Designing a nanobody against YycF

An arginine on a target helix is the landmark of this site on YycF, a transcriptional regulatory protein from Paracoccus. The starting nanobody meets it with both CDR2 and CDR3, and also reaches a neighbouring strand and loop. All structures and outcomes here are computed from models, so every statement about binding is a prediction.

Target sequence: MLDILMIEDEPNIAEAVRFILSREGWQVALHGDGLGGIEAIRGAKPRLVILDVMLPHRSGTEILAELRGDHDPSLAATPVLMLTARGQAGLEMPQADAVLAKPFANNDLRAMVRRMLV

Starting nanobody: QVQLQESGGGTVQPGGSLKLSCSAAPELISRVSMMGWFRQAPGQEREFVAGIRLSRGATYYADSVKGRFTISRDNAMNAVYLQMNSVKAEDTAVYYCAAIRYLQPYLGAEYFDYWGQGTQVTVSS

Numbering runs sequentially along each chain, without an antibody scheme. Each mutant is built on and compared with the incumbent, the best design so far.

1. What does L103E+L107A do in CDR3? The binder's L103 makes a backbone-to-backbone hydrogen bond with target D97, and its L107 rests against the landmark, target R115. Result: The mutant ranks lower. No reliable pose emerges, but glutamate might repel D97, and alanine offers R115 less surface.

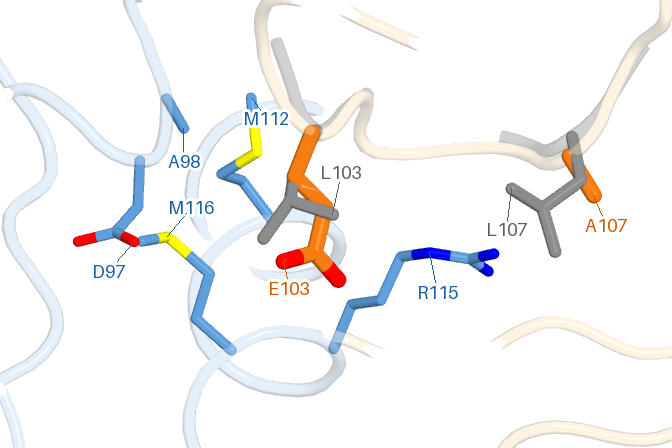
L103E+L107A near target D97 and R115, with old side chains gray, new ones orange and target residues blue. The close-ups each come from a single predicted structure, whose polar contacts are dashed; some don't hold up in repeat predictions, and the text doesn't count them.

2. Can lysine stand in for arginine in R53K? In CDR2, the binder's R53 hydrogen-bonds to the backbone of target M116. Result: Predicted binding is weaker, and the placement is uncertain. Lysine keeps the charge, so arginine's reach or flat, hydrogen-bonding tip may be what matters.

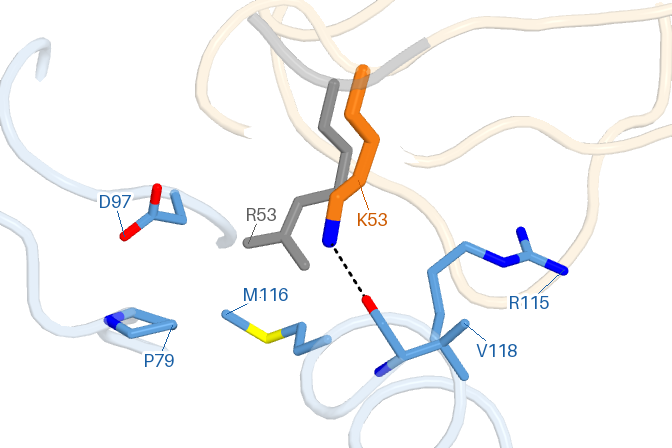
R53K beside target R115, M116 and V118.

3. What about R53H+Y102T? Alongside R53 and its bond to target M116, this changes the binder's Y102, which hydrogen-bonds to the backbone of target M93 and lies against M93, A98 and V99. Result: The mutant is inferior by the score. Its contacts cannot be read with confidence; either shorter side chain could fall short of its partner.

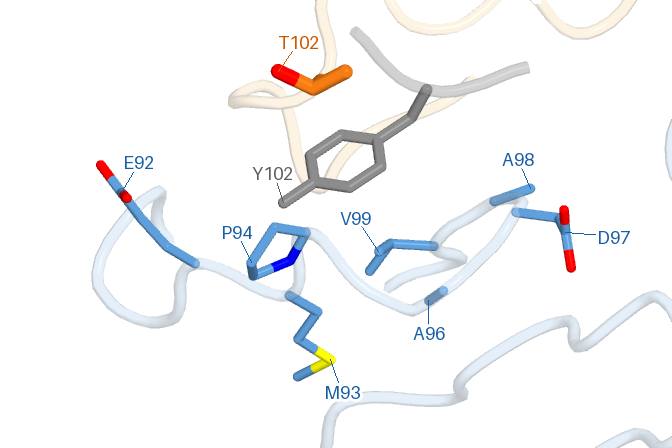
Y102T near target M93, A98 and V99.

4. How does Y102F+Y106D fare? The binder's Y102 bonds to the target's M93 backbone, while its Y106 hydrogen-bonds to target D108 and touches A111. Result: This is expected to be a weaker binder. With no dependable pose, the missing hydroxyl at 102 and an acid placed near D108 are both suspects.

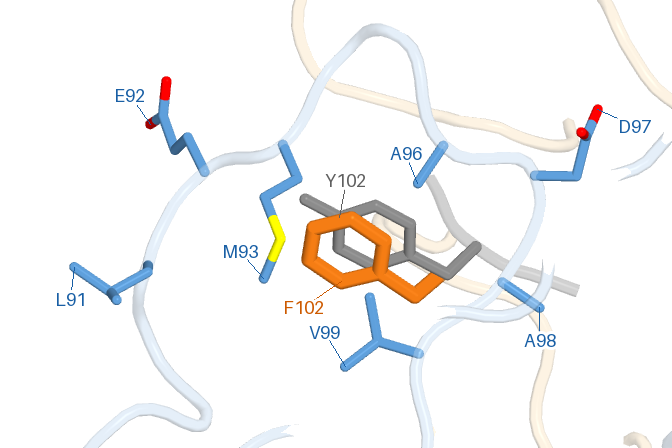
Y102F near target M93, A98 and V99.

5. What if L103P+P105S moves a proline within CDR3? The binder's L103 pairs with the backbone of target D97. Its P105 sits against target D108, A111 and M112, and its backbone bonds to R115. Result: The pair is predicted to diminish binding, and the model cannot settle on a pose. Proline has no backbone NH to donate, and relocating its rigid ring may reshape the loop.

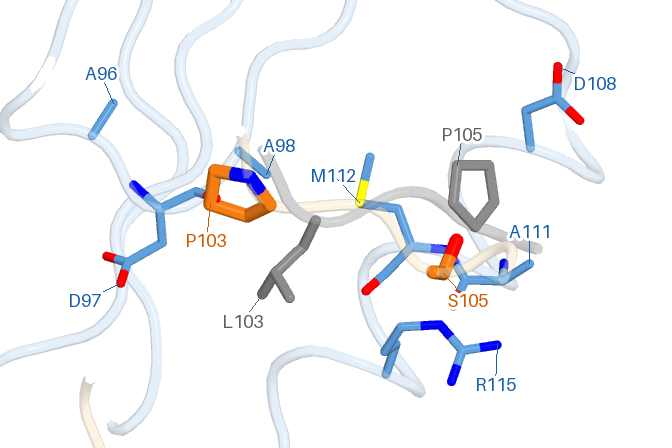
L103P+P105S laid onto the earlier design's pose, near target D97, A111, M112 and R115.

6. Where does A58N+R101F land? The binder's A58 touches target V118, and its R101 forms a salt bridge with target E92. Result: It ranks lower, without a trustworthy pose. Phenylalanine cannot form that bridge, and polar asparagine may suit valine poorly, but their effects cannot be separated.

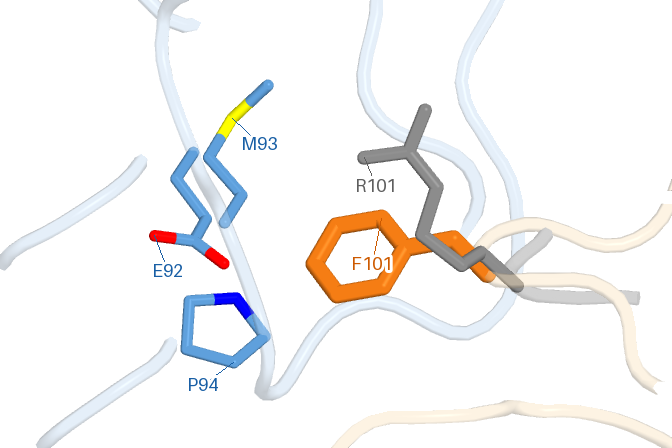
R101F near target E92, M93 and P94.

7. What comes of S30A+L107F? The binder's S30, in CDR1, has no lasting target contact, while its L107 leans on target R115. Result: Predicted binding is weaker. Aromatic rings can stack on arginine, but no reliable pose shows that here, and the cause stays open.

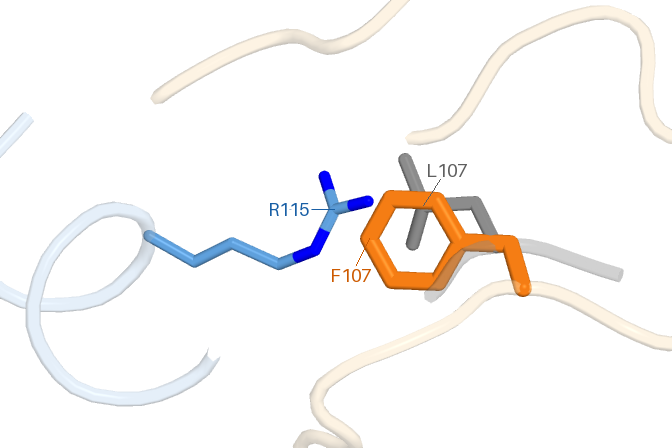
L107F beside target R115.

8. How does S33T+Y111N compare? The binder's S33, in CDR1, only grazes target D97, and its Y111 has no consistent partner. Result: The mutant ranks higher and becomes the incumbent. The binder's T33 and L103 now both press against D97, while its N111 stays uninvolved. Threonine's extra methyl may tighten the fit, though an indirect effect of Y111N is possible.

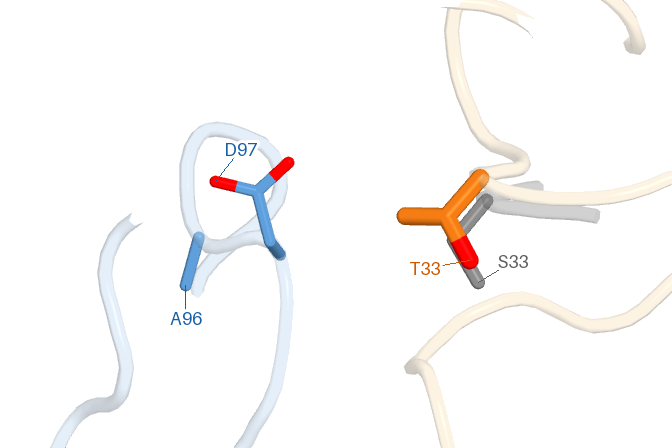
S33T beside target A96 and D97.

9. What happens with Q104A+Y106S? The binder's Q104 bonds through its backbone to target R115, and Y106 is its tyrosine facing target D108 and A111. Result: The mutant is far inferior by the score, with no clear pose. Alanine retains the backbone groups, so lost tyrosine packing or altered loop shape seems a likelier explanation.

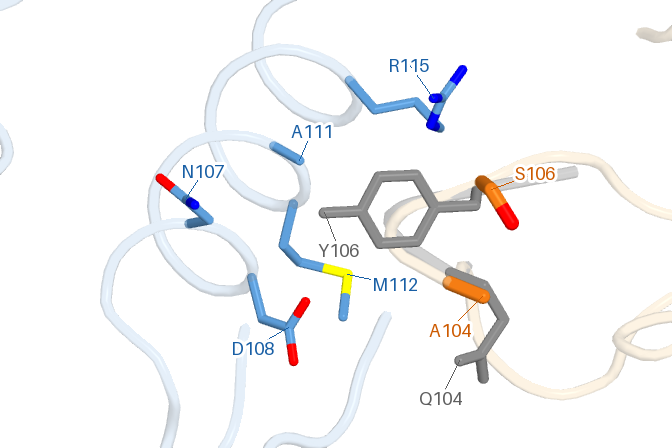
Q104A+Y106S near target D108, A111 and R115.

10. Does it matter where an arginine sits, as in R53G+Q104R? The binder's R53 now bonds to the backbones of target R115 and M116, and its Q104 backbone also bonds to R115. Result: Predicted binding is much weaker, and the pose is unresolved. Glycine removes the side chain at 53, while the new arginine might repel R115.

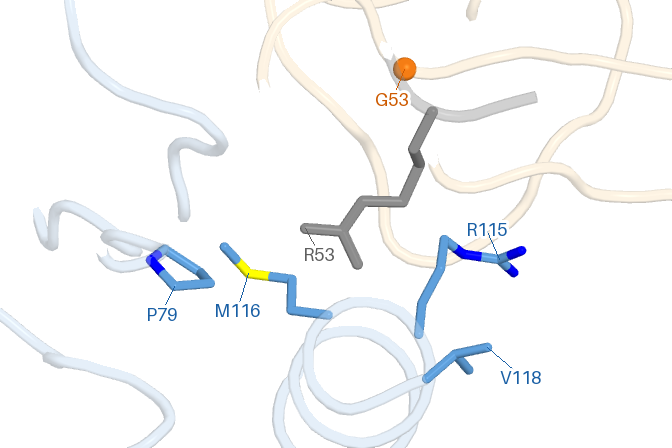
R53G near target R115 and M116.

11. What does P105D do alone? The binder's P105 nestles against target A111 and M112, with a backbone bond to R115. Result: The mutant ranks far lower and cannot be placed confidently. A charged, more flexible residue probably suits this nonpolar patch poorly; the earlier serine would also have given up the ring's packing and rigidity.

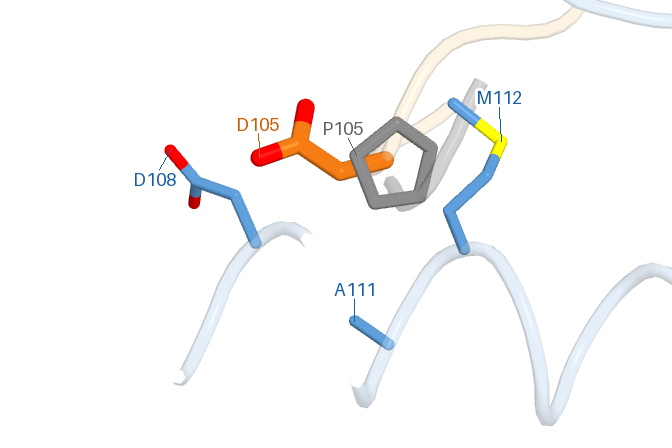
P105D near target D108, A111 and M112.

12. And S55R, in CDR2? The binder's S55 just brushes target D97. Result: This is expected to be a much stronger binder, and it becomes the incumbent. R55 forms a salt bridge with target D97, bonds to the Q95 backbone, and lies against A77 and R68. The binder's R56 gains packing on target A77 and bonds to the S74 and A77 backbones. These gains apparently outweigh both the nearby positive charge of R68 and the loss of the binder's Q104 and Y106 hydrogen bonds.

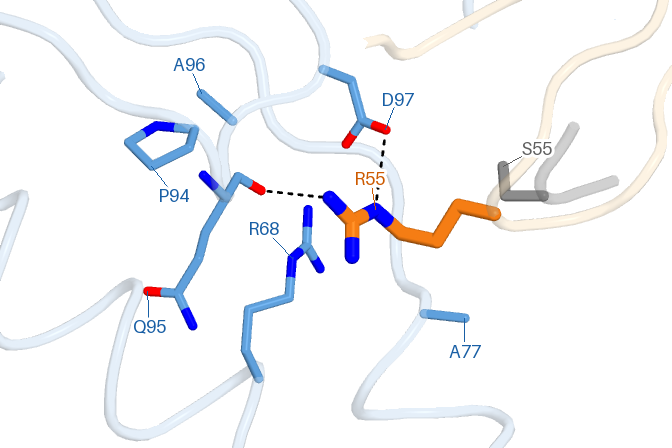
S55R among target R68, A77, Q95 and D97.

13. What follows from reversing a charge with R56E? The binder's R56 bonds to the backbones of target S74 and A77 and rests on A77 and P79. Result: The substitution is predicted to diminish binding sharply. No firm pose is available, but a negative charge may be unwelcome near backbone carbonyls and target D97.

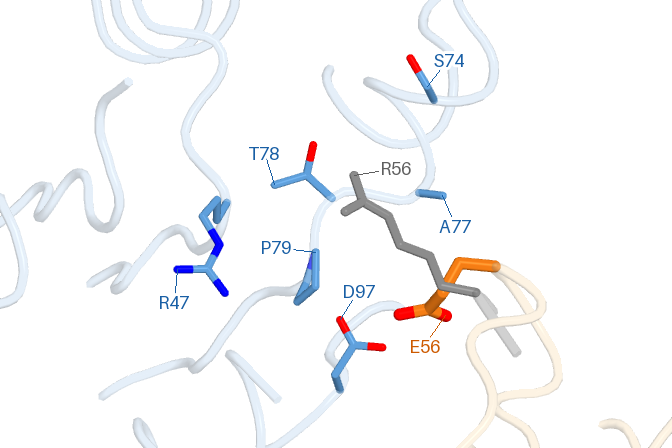
R56E near target S74, A77, P79 and D97.

14. How does an aliphatic side chain do in Y102I? The binder's Y102 bonds to the target's M93 backbone and covers A98 and V99. Result: The mutant ranks far lower. I102 still touches A98 and V99, but the M93 bond disappears, as does the salt bridge from binder R101 to target E92. Tyrosine's polar tip may secure this end of CDR3, which also fits the threonine and phenylalanine mutants.

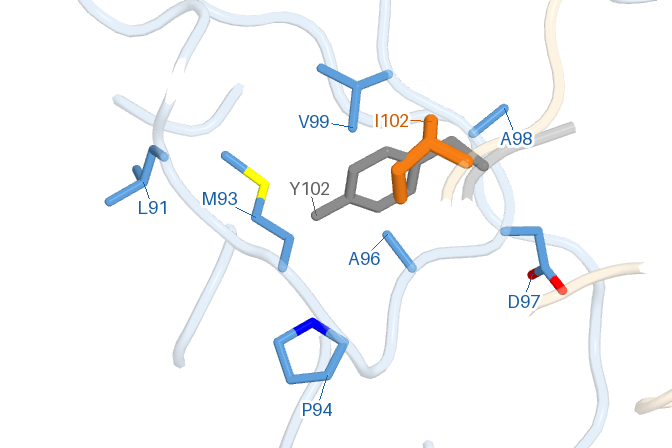
Y102I near target M93, A98 and V99.

15. What does T33N+R56I bring? The binder's T33 sits against target D97, while its R56 engages target S74, A77 and P79. Result: The mutant is superior by the score and becomes the incumbent. N33 keeps the D97 contact and adds a hydrogen bond to the target's A96 backbone; I56 only skims target A77, P79 and V118. The new bond may help, though neither substitution is tested alone. Arginine at 56 is dispensable here, suggesting that glutamate's trouble was its charge.

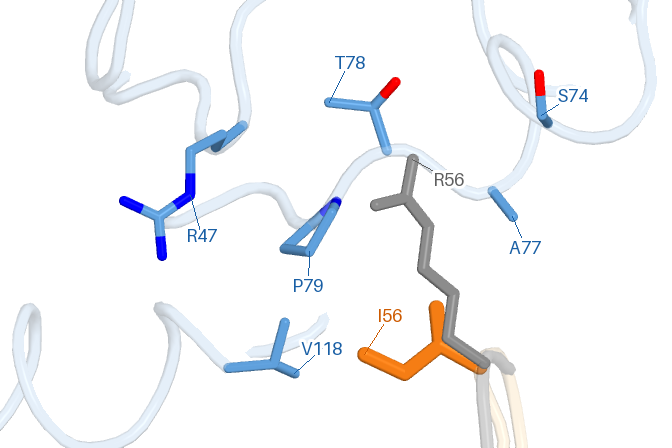
R56I near target A77, P79 and V118.

This last incumbent is the best design overall. It carries S33N+S55R+R56I+Y111N, ranks far higher than the start, and has a confidently modelled interface.

Final nanobody: QVQLQESGGGTVQPGGSLKLSCSAAPELISRVNMMGWFRQAPGQEREFVAGIRLRIGATYYADSVKGRFTISRDNAMNAVYLQMNSVKAEDTAVYYCAAIRYLQPYLGAENFDYWGQGTQVTVSS

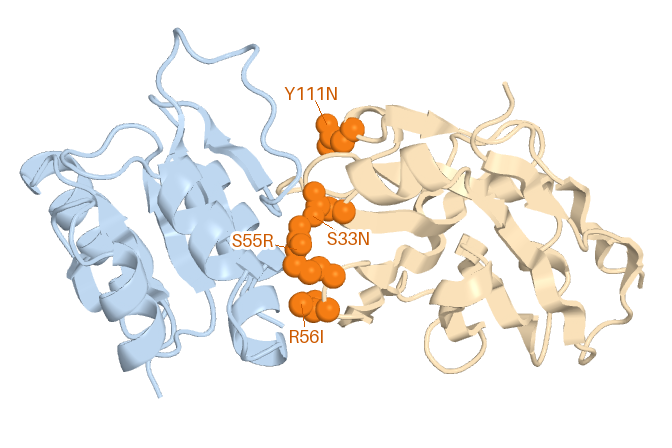
The final complex, with the target pale blue, the binder pale orange and side chains that differ from the start as orange spheres.

What does this target want? Around its D97, the predictions favor a long, positive side chain at binder position 55, a compact hydrogen-bonding one at 33, and leucine with a free backbone at 103. Toward its M93 loop and adjoining strand, they favor binder Y102, with R101 bridging to target E92. Along the helix bearing target R115, they favor binder R53 for backbone bonding, P105 for the nonpolar patch, and the packing of Y106 and L107. The binder's Y60 also holds R115, but is never varied.

The clearest things to avoid, as predicted by single substitutions, are acids at binder positions 56 and 105, lysine at 53, and isoleucine at 102. The other cautions rest on paired substitutions and are less certain.